The target is a Nesprin-2-like protein from a percomorph fish, and the binder is a 126-residue nanobody, numbered sequentially along its chain.

Target: MLGVEDAVRDSELLLDSLSSAPSCNWRLDVDVQGRLERRWSLWHEFMKEHAHLEAWLRLAEEAVSPLYSAHVPYADAKEALKKFERLRREAGARLVQLDGLTQRNRTLAQMFQGVMRARLLTVTRESGRRWDDVNVRLEAVTGRLQMVLSPHDCSSMFMSVFNHLQLQWGSLLYGTFILGVT

Starting design: QVQLVESGGGLVQAGGSLRLSCAVSGRYFSRYDVGWFRQAPGKEREFVAGIEGSDGSTYVADSAKGRFTISRDNAKNSVYLQMDSLKPEDTALYYCAATWVFLFSDDVKSDEFSYWGQGTQVTVSS

In silico complex, binder last:
Amino acid sequence: MLGVEDAVRDSELLLDSLSSAPSCNWRLDVDVQGRLERRWSLWHEFMKEHAHLEAWLRLAEEAVSPLYSAHVPYADAKEALKKFERLRREAGARLVQLDGLTQRNRTLAQMFQGVMRARLLTVTRESGRRWDDVNVRLEAVTGRLQMVLSPHDCSSMFMSVFNHLQLQWGSLLYGTFILGVT
Amino acid sequence: QVQLVESGGGLVQAGGSLRLSCAVSGRYFSRYDVGWFRQAPGKEREFVAGIEGSDGSTYVADSAKGRFTISRDNAKNSVYLQMDSLKPEDTALYYCAATWVFLFSDDVKSDEFSYWGQGTQVTVSS
């Protein structure tokens, strides 16, 4: 954390607190110091929880990367599906965490101004976008594996061979073609 | 896949009304903050109205206050912009946009939103 930015931020917090306070200065100074310490404590707890979420996101993004997920042989498809379904359950738990962080962000961001407010909003938006991307990839991979493993359709053997080739080669072509809107 | 599709644009006379719709695909529609932006030819995108995912609180930009209303229907995964008392200066390409968290204010910038629709044209004849 940069010392100059800290000093500017502390001054903005203090000025914001004083602008809403009555004229009893020494009692207001004690209240302002307490509120400043509380704002910092909430900020640190928020960023700590975000760091835990971001650590999970890095592992999840690696697990769903095209390099790791595109080359699942048919013989391993059942075990691969189990792994990705477990990861989907983990993603569900992280969504609950992200929902809580989003709610706290709205309250916490209103306590700050300028660069610190922007920083709070940015970290949650980026974590949210990353979670969205992981979830989309998980749904795509599990959907493909479920189709490959489905025994119920007379044409399923042909579709299983087609989907298997798509899992090995089509992720680059499908990714580019399907995501071309982005 | 988070996708947004706008509809409801068209040609209307000054003083008239239009209702724009934004269909948001995806299981988690209700978690996003959703905003409407517009862009007239040769101008930058301008925030029009927004609705918070958390509690449905709304904000309408000063240029549209009193004339435009934003609402949400979670059953249809849709956000609506009701535009009344339309003026020729409301002519623009209207975009729906979504993001995980935002604090709506007068200085809303488009780069704070993660997901965008393709837009629907609104033309108000004088």

All structures here, and every gain, loss or tie in binding, are computed estimates rather than measurements.

The nanobody sits against a helical face of the target, using mainly CDR1 and CDR3. Its Trp100 lies on the target's Leu95, Leu98, Gly128 and Asp132, and its Val101 and Leu103 cover a neighbouring patch around the target's Leu121. Four salt bridges surround this centre: the binder's Arg27, Arg31, Asp33 and Glu112 pair with the target's Glu139, Asp99, Arg106 and Arg125, respectively. The binder's Tyr32 and Tyr115 both hydrogen-bond to the target's Asp132.

## Trial 1: Val101

Changing Val101 to Tyr in CDR3 decreases predicted binding. Valine rests against the target's Thr102, Arg106, Leu121 and Thr124, with a backbone hydrogen bond to Arg125. Tyrosine keeps that packing and reaches the target's Asn105, but the backbone bond goes. The binder's Ser54 gains a hydrogen bond to the target's Arg106, while its Leu103 leaves the target's Ala109 and Gln110. The ring probably nudges the loop out of place.

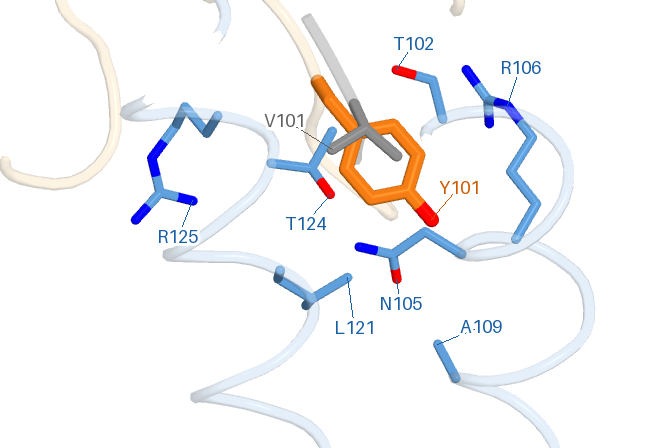
Val101 to Tyr, with the old side chain gray, the new one orange and target residues, including Thr102, Asn105 and Arg125, blue. Dashes in these pictures mark polar contacts in a single prediction; the text goes by what most predictions agree on, which may be fewer bonds.

## Trial 2: Tyr28, Leu103 and Tyr115

Together, Tyr28 to Arg, Leu103 to Val and Tyr115 to His greatly weaken predicted binding. In CDR1, Arg28 trades packing on the target's Trp131 for a salt bridge with Asp99. In CDR3, the shorter Val103 gives up leucine's packing on the target's Ala109, Gln110 and Leu121, and His115 loses the hydrogen bond to the target's Asp132. The damage cannot be divided among the three.

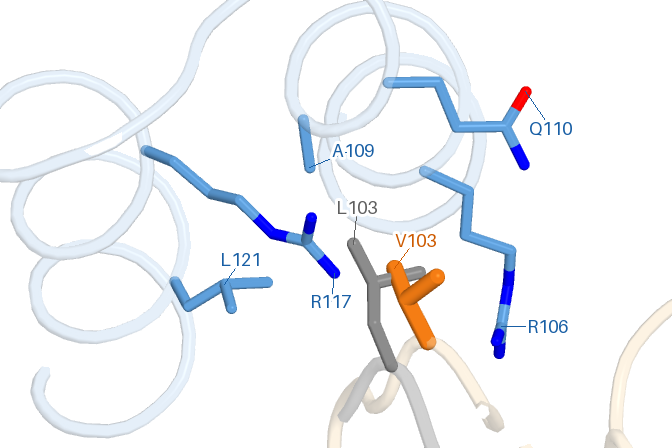
Leu103 to Val beside the target's Ala109, Gln110, Arg117 and Leu121.

## Trial 3: Glu52, Thr99 and Phe102

With Glu52 to Asp in CDR2, and Thr99 to Trp and Phe102 to Lys in CDR3, modelled binding is sharply diminished. Originally, Glu52 grazes the target's Arg106, Thr99 grazes its Arg125, and the backbone of Phe102 hydrogen-bonds to Arg106. The variant cannot be placed reliably, so added bulk at 99 and positive charge near an arginine are only suspects.

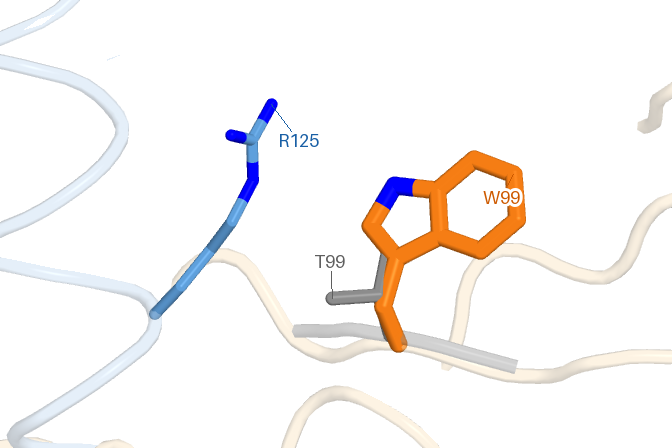
Thr99 to Trp near the target's Arg125, with the variant laid onto the earlier pose.

## Trial 4: Thr99

With Thr99 to Lys alone, predicted binding suffers badly, and again no dependable pose emerges. Threonine has only a glancing contact with the target's Arg125, so little direct contact is at stake. I suspect a long side chain fits poorly at this point in CDR3, with like charges perhaps adding to the cost.

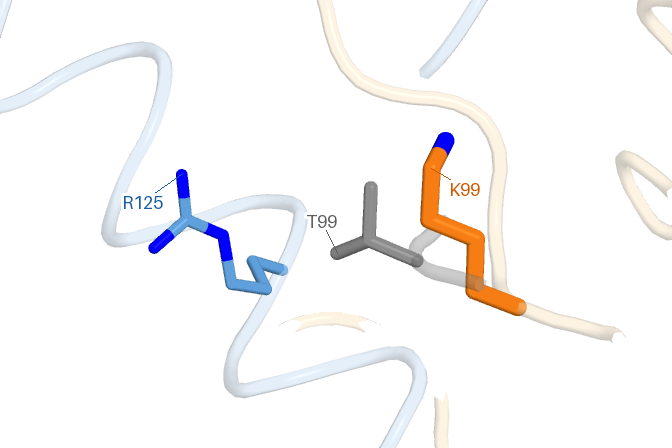
Thr99 to Lys near the target's Arg125.

## Trial 5: Trp100

Trp100 to Tyr gives what is expected to be a looser binder than the best design so far, still the starting one. Tyrosine keeps the packing on the target's Leu98, Gly128 and Asp132, and the hydrogen bond to Asp132. It loses the target's Leu95 and the hydrogen bond to the Gly128 backbone, and the binder's Leu103 slips off the target's Ala109. The broader indole seems to span this site better.

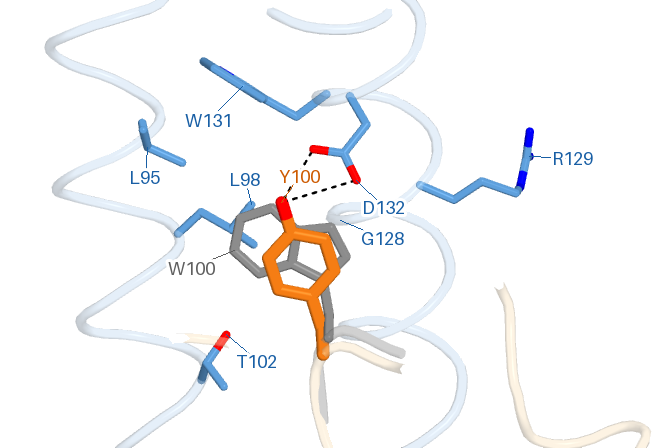
Trp100 to Tyr among the target's Leu95, Leu98, Gly128 and Asp132.

## Trial 6: Tyr115

For Tyr115 to His by itself, the computed change is a large decrease in binding, with no trustworthy pose. Tyrosine hydrogen-bonds to the target's Asp132, and histidine is probably too short to do the same. This substitution could be enough to explain trial 2.

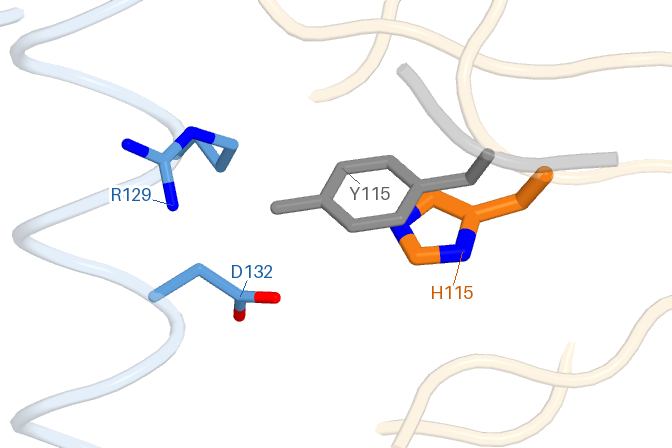
Tyr115 to His near the target's Arg129 and Asp132.

## Trial 7: Leu103

Leu103 to Pro has essentially no effect on predicted binding. Proline gives up leucine's packing and only brushes the target's Arg117 and Leu121. The binder's Val101 also loses its packing on the target's Arg106, and its Glu112 the salt bridge with Arg125. The contacts do not explain the tie, though it suggests leucine is dispensable. The starting design stays.

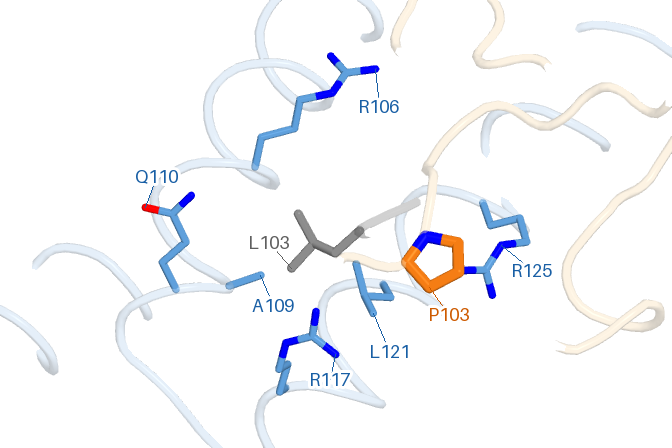
Leu103 to Pro beside the target's Ala109, Gln110, Arg117 and Leu121.

## Trial 8: Val34, Glu52 and Leu103

In the variant combining Val34 to Met, Glu52 to Gln and Leu103 to Asp, modelled binding is enhanced. Asp103 leaves the target's Ala109 and Gln110 but keeps Leu121 and forms a salt bridge with Arg117. Position 34 in CDR1 has no lasting target contact either way, and Gln52, like the glutamate, just skims the target's Arg106, to which the binder's Ser54 now hydrogen-bonds. The salt bridge is an attractive explanation, but no substitution is isolated. All three are carried forward as the best design so far.

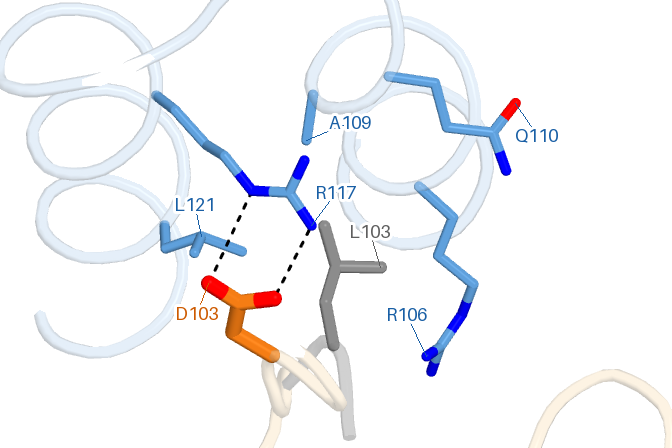
Leu103 to Asp beside the target's Arg117 and Leu121.

## Trial 9: Thr99

On changing Thr99 to Leu, predicted binding suffers heavily. Leucine packs against the target's Arg125, which threonine hardly reaches, but the binder's Glu112 loses the backbone hydrogen bond it makes to that arginine in the best design so far. Since both lysine and neutral leucine do poorly, size or shape looks a better explanation than charge.

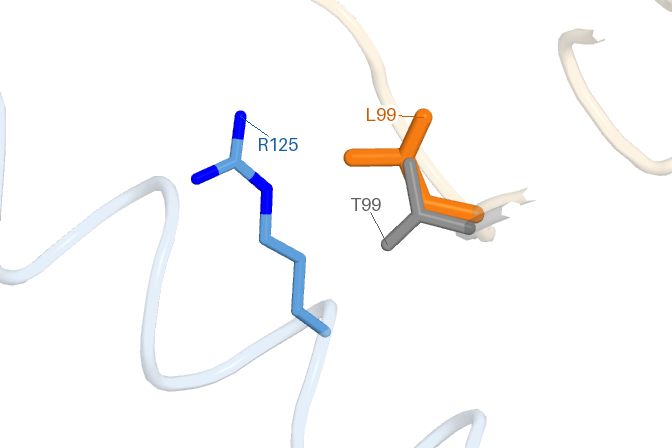
Thr99 to Leu against the target's Arg125.

## Trial 10: Phe102

Phe102 to Tyr is predicted to bind about as tightly as the best design so far, and is not kept. A faint contact with the target's Arg106 becomes a faint one with Arg125. The binder's Val101 and Glu112 stop packing on Arg125, and Glu112 loses its backbone bond there, so that bond alone is unlikely to explain trial 9.

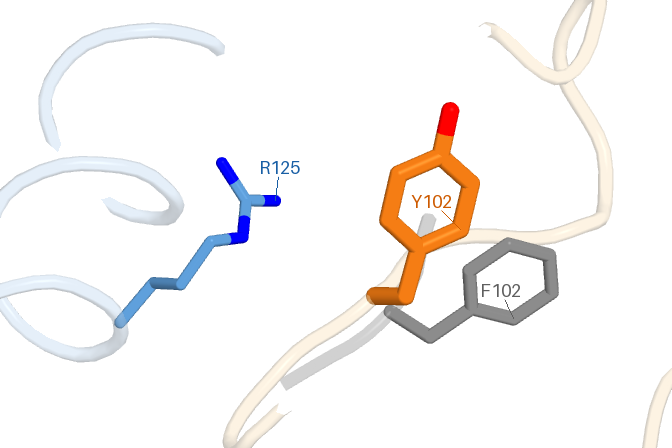
Phe102 to Tyr near the target's Arg125.

## Trial 11: Tyr32, Thr99 and Asp103

For Tyr32 to Phe, Thr99 to Ser and Asp103 to Asn, the estimate is a steep decrease in binding. Without its hydroxyl, Phe32 cannot hydrogen-bond to the target's Asp132, and neutral Asn103 loses the Arg117 salt bridge and Leu121 packing. Ser99 remains at the fringe of the target's Arg125. The binder's Trp100 also lets go of Asp132, and its Val101 loses the backbone bond to Arg125. Both ends of the interface appear to loosen, with no single culprit established.

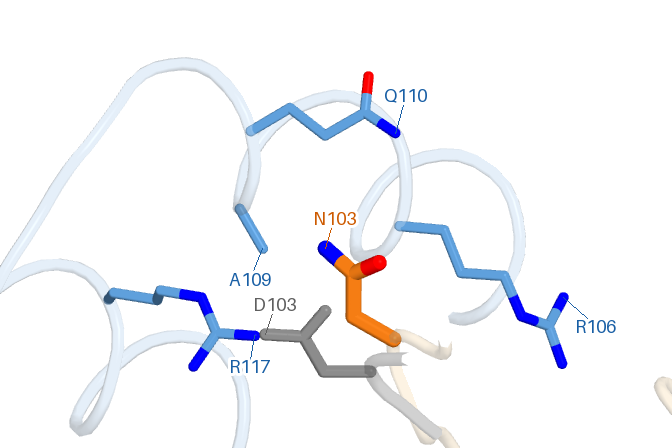
Asp103 to Asn near the target's Arg106 and Arg117, with the old binder laid onto the new pose.

## Trial 12: Thr99, Phe102 and Glu112

Thr99 to Tyr, Phe102 to Val and Glu112 to Val, all in CDR3, severely weaken predicted binding and leave the pose uncertain. Of the three original residues, Glu112 does the most at the interface, packing on the target's Arg125 and bonding to it through the backbone. Losing that acid could matter, as could another large residue at 99.

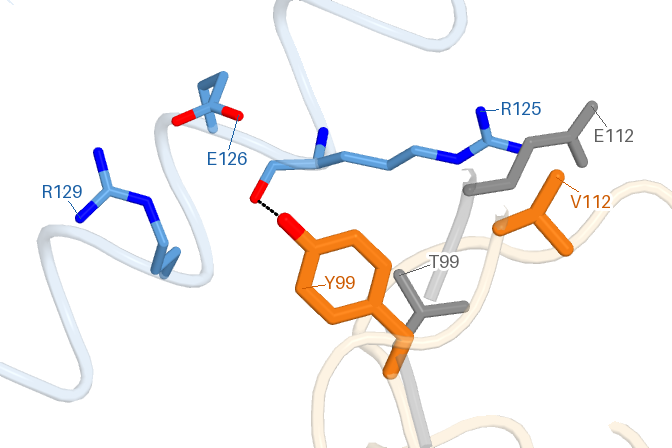
Thr99 to Tyr and Glu112 to Val near the target's Arg125, Glu126 and Arg129.

## Trial 13: Asp33, Gly53 and Asp103

With Asp33 to Ser, Gly53 to Thr and Asp103 to Arg, computed binding is much diminished. No credible pose is found. The substitutions remove the binder's salt-bridge partners for the target's Arg106 and Arg117, put a positive charge near the latter, and add a side chain in CDR2 close to Arg106. Poorer charge matching is a plausible cause, though none is tested alone.

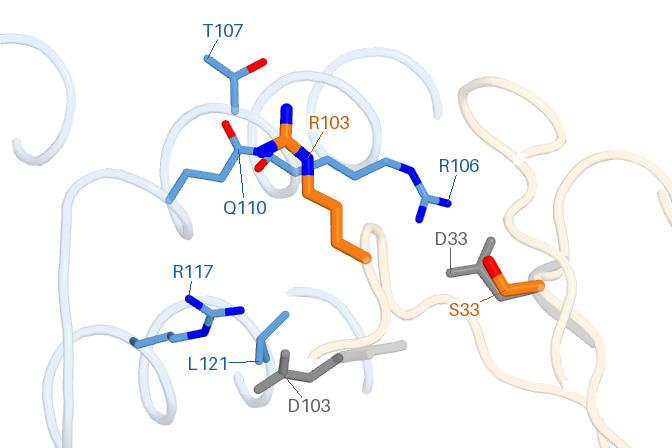
Asp103 to Arg and Asp33 to Ser near the target's Arg106 and Arg117, with the variant laid onto the earlier pose.

## Trial 14: Trp100

When we take Trp100 to Thr, predicted binding suffers greatly. The pose shifts, and threonine still hydrogen-bonds to the target's Gly128 and Asp132, even adding a backbone bond to the latter. It picks up the target's Trp131 but no longer packs on Leu98 or Gly128, and the binder's Arg31 stops packing on the target's Asp99. Read with trial 5, this suggests that hydrogen bonds cannot replace the indole's broad surface.

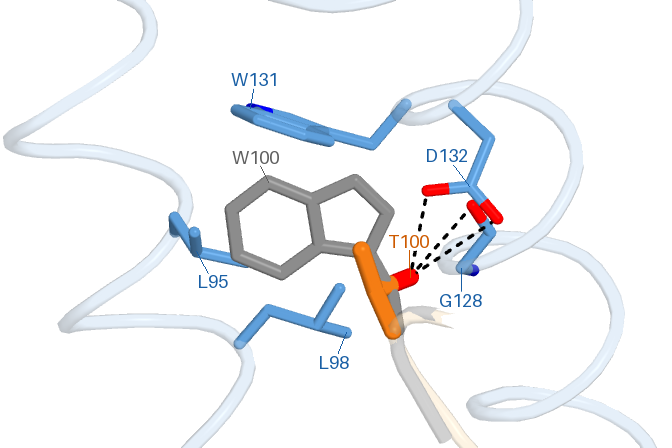
Trp100 to Thr among the target's Leu95, Leu98, Gly128, Trp131 and Asp132, with the old binder laid onto the new pose.

## Trial 15: Ser114

Ser114 to Asp in CDR3 yields a binder expected to be about as tight as the best design so far. Where serine scarcely meets the target's Arg125, aspartate forms a salt bridge and also packs on Arg129. However, the binder's Val101 loses its backbone bond to Arg125, its Glu112 stops packing there, and its Asp103 leaves the target's Leu121. Gains and losses seem to cancel, and serine stays.

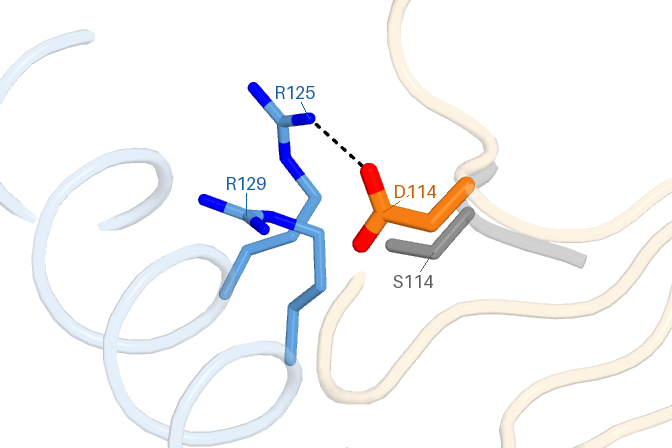
Ser114 to Asp beside the target's Arg125 and Arg129.

## Trial 16: Phe104

For Phe104 to Pro, the predicted change is an increase in binding. Neither residue makes a sustained contact with the target, so the contacts offer no explanation. Proline restricts the backbone and may help hold CDR3 in its bound shape. It joins the best design so far.

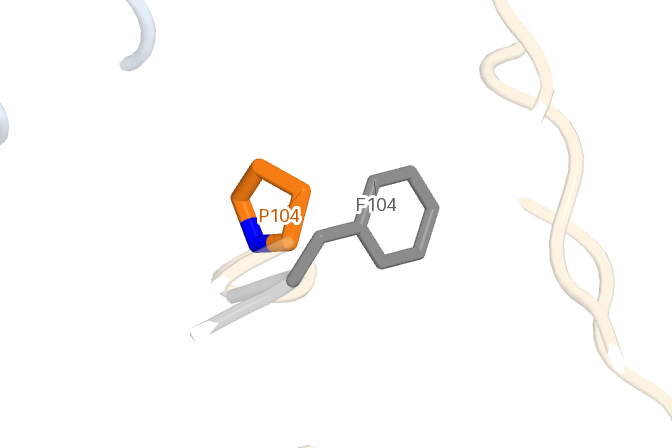
Phe104 to Pro, with no target residue close enough to be drawn.

## Trial 17: Gly53

Gly53 to Tyr has little effect on modelled binding. Glycine is only marginally in touch with the target's Arg106, whereas tyrosine packs on and hydrogen-bonds to the target's Asp99. The new contacts bring no evident benefit, perhaps because a bond at an exposed edge must compete with water. Glycine is retained.

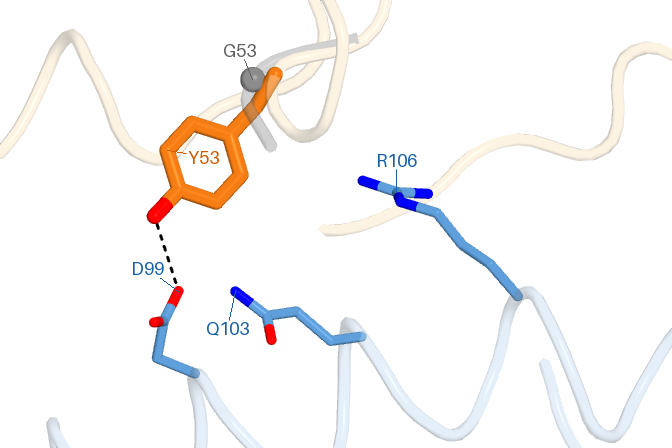
Gly53 to Tyr near the target's Asp99, Gln103 and Arg106.

## The resulting design and its target

The best design overall comes from trial 16 and carries Val34 to Met, Glu52 to Gln, Leu103 to Asp and Phe104 to Pro. It is predicted to bind far better than the start, with a confidently modelled interface.

Final design: QVQLVESGGGLVQAGGSLRLSCAVSGRYFSRYDMGWFRQAPGKEREFVAGIQGSDGSTYVADSAKGRFTISRDNAKNSVYLQMDSLKPEDTALYYCAATWVFDPSDDVKSDEFSYWGQGTQVTVSS

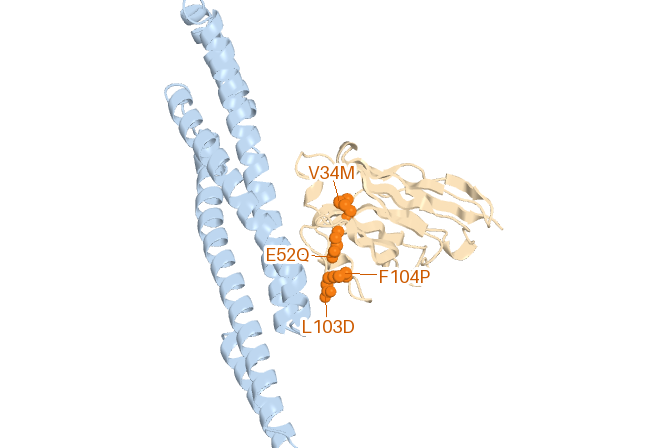
The whole final complex, with the target pale blue, the binder pale orange and side chains that differ from the start as orange spheres.

The predictions favor a large aromatic anchor, the binder's Trp100, over the target's Leu95, Leu98 and Gly128, with a compact valine at 101 against the target's Leu121 and Thr124. They favor hydrogen-bond donors around the target's Asp132: Trp100, Tyr115 and, on less direct evidence, Tyr32. The best design meets the target's Arg106, Arg117 and Arg125 with acids at 33, 103 and 112, and its Glu139 and Asp99 with arginines at 27 and 31, although no trial isolates the worth of these pairs. Proline is preferred to phenylalanine at the binder's 104, just off the interface.

The changes to avoid are enlarging the binder's Thr99 or Val101, shrinking Trp100, shortening Tyr115 and, probably, removing the acids that face the target's arginines. Extra contacts at the binder's 53 or 114 are tolerated but bring no predicted gain.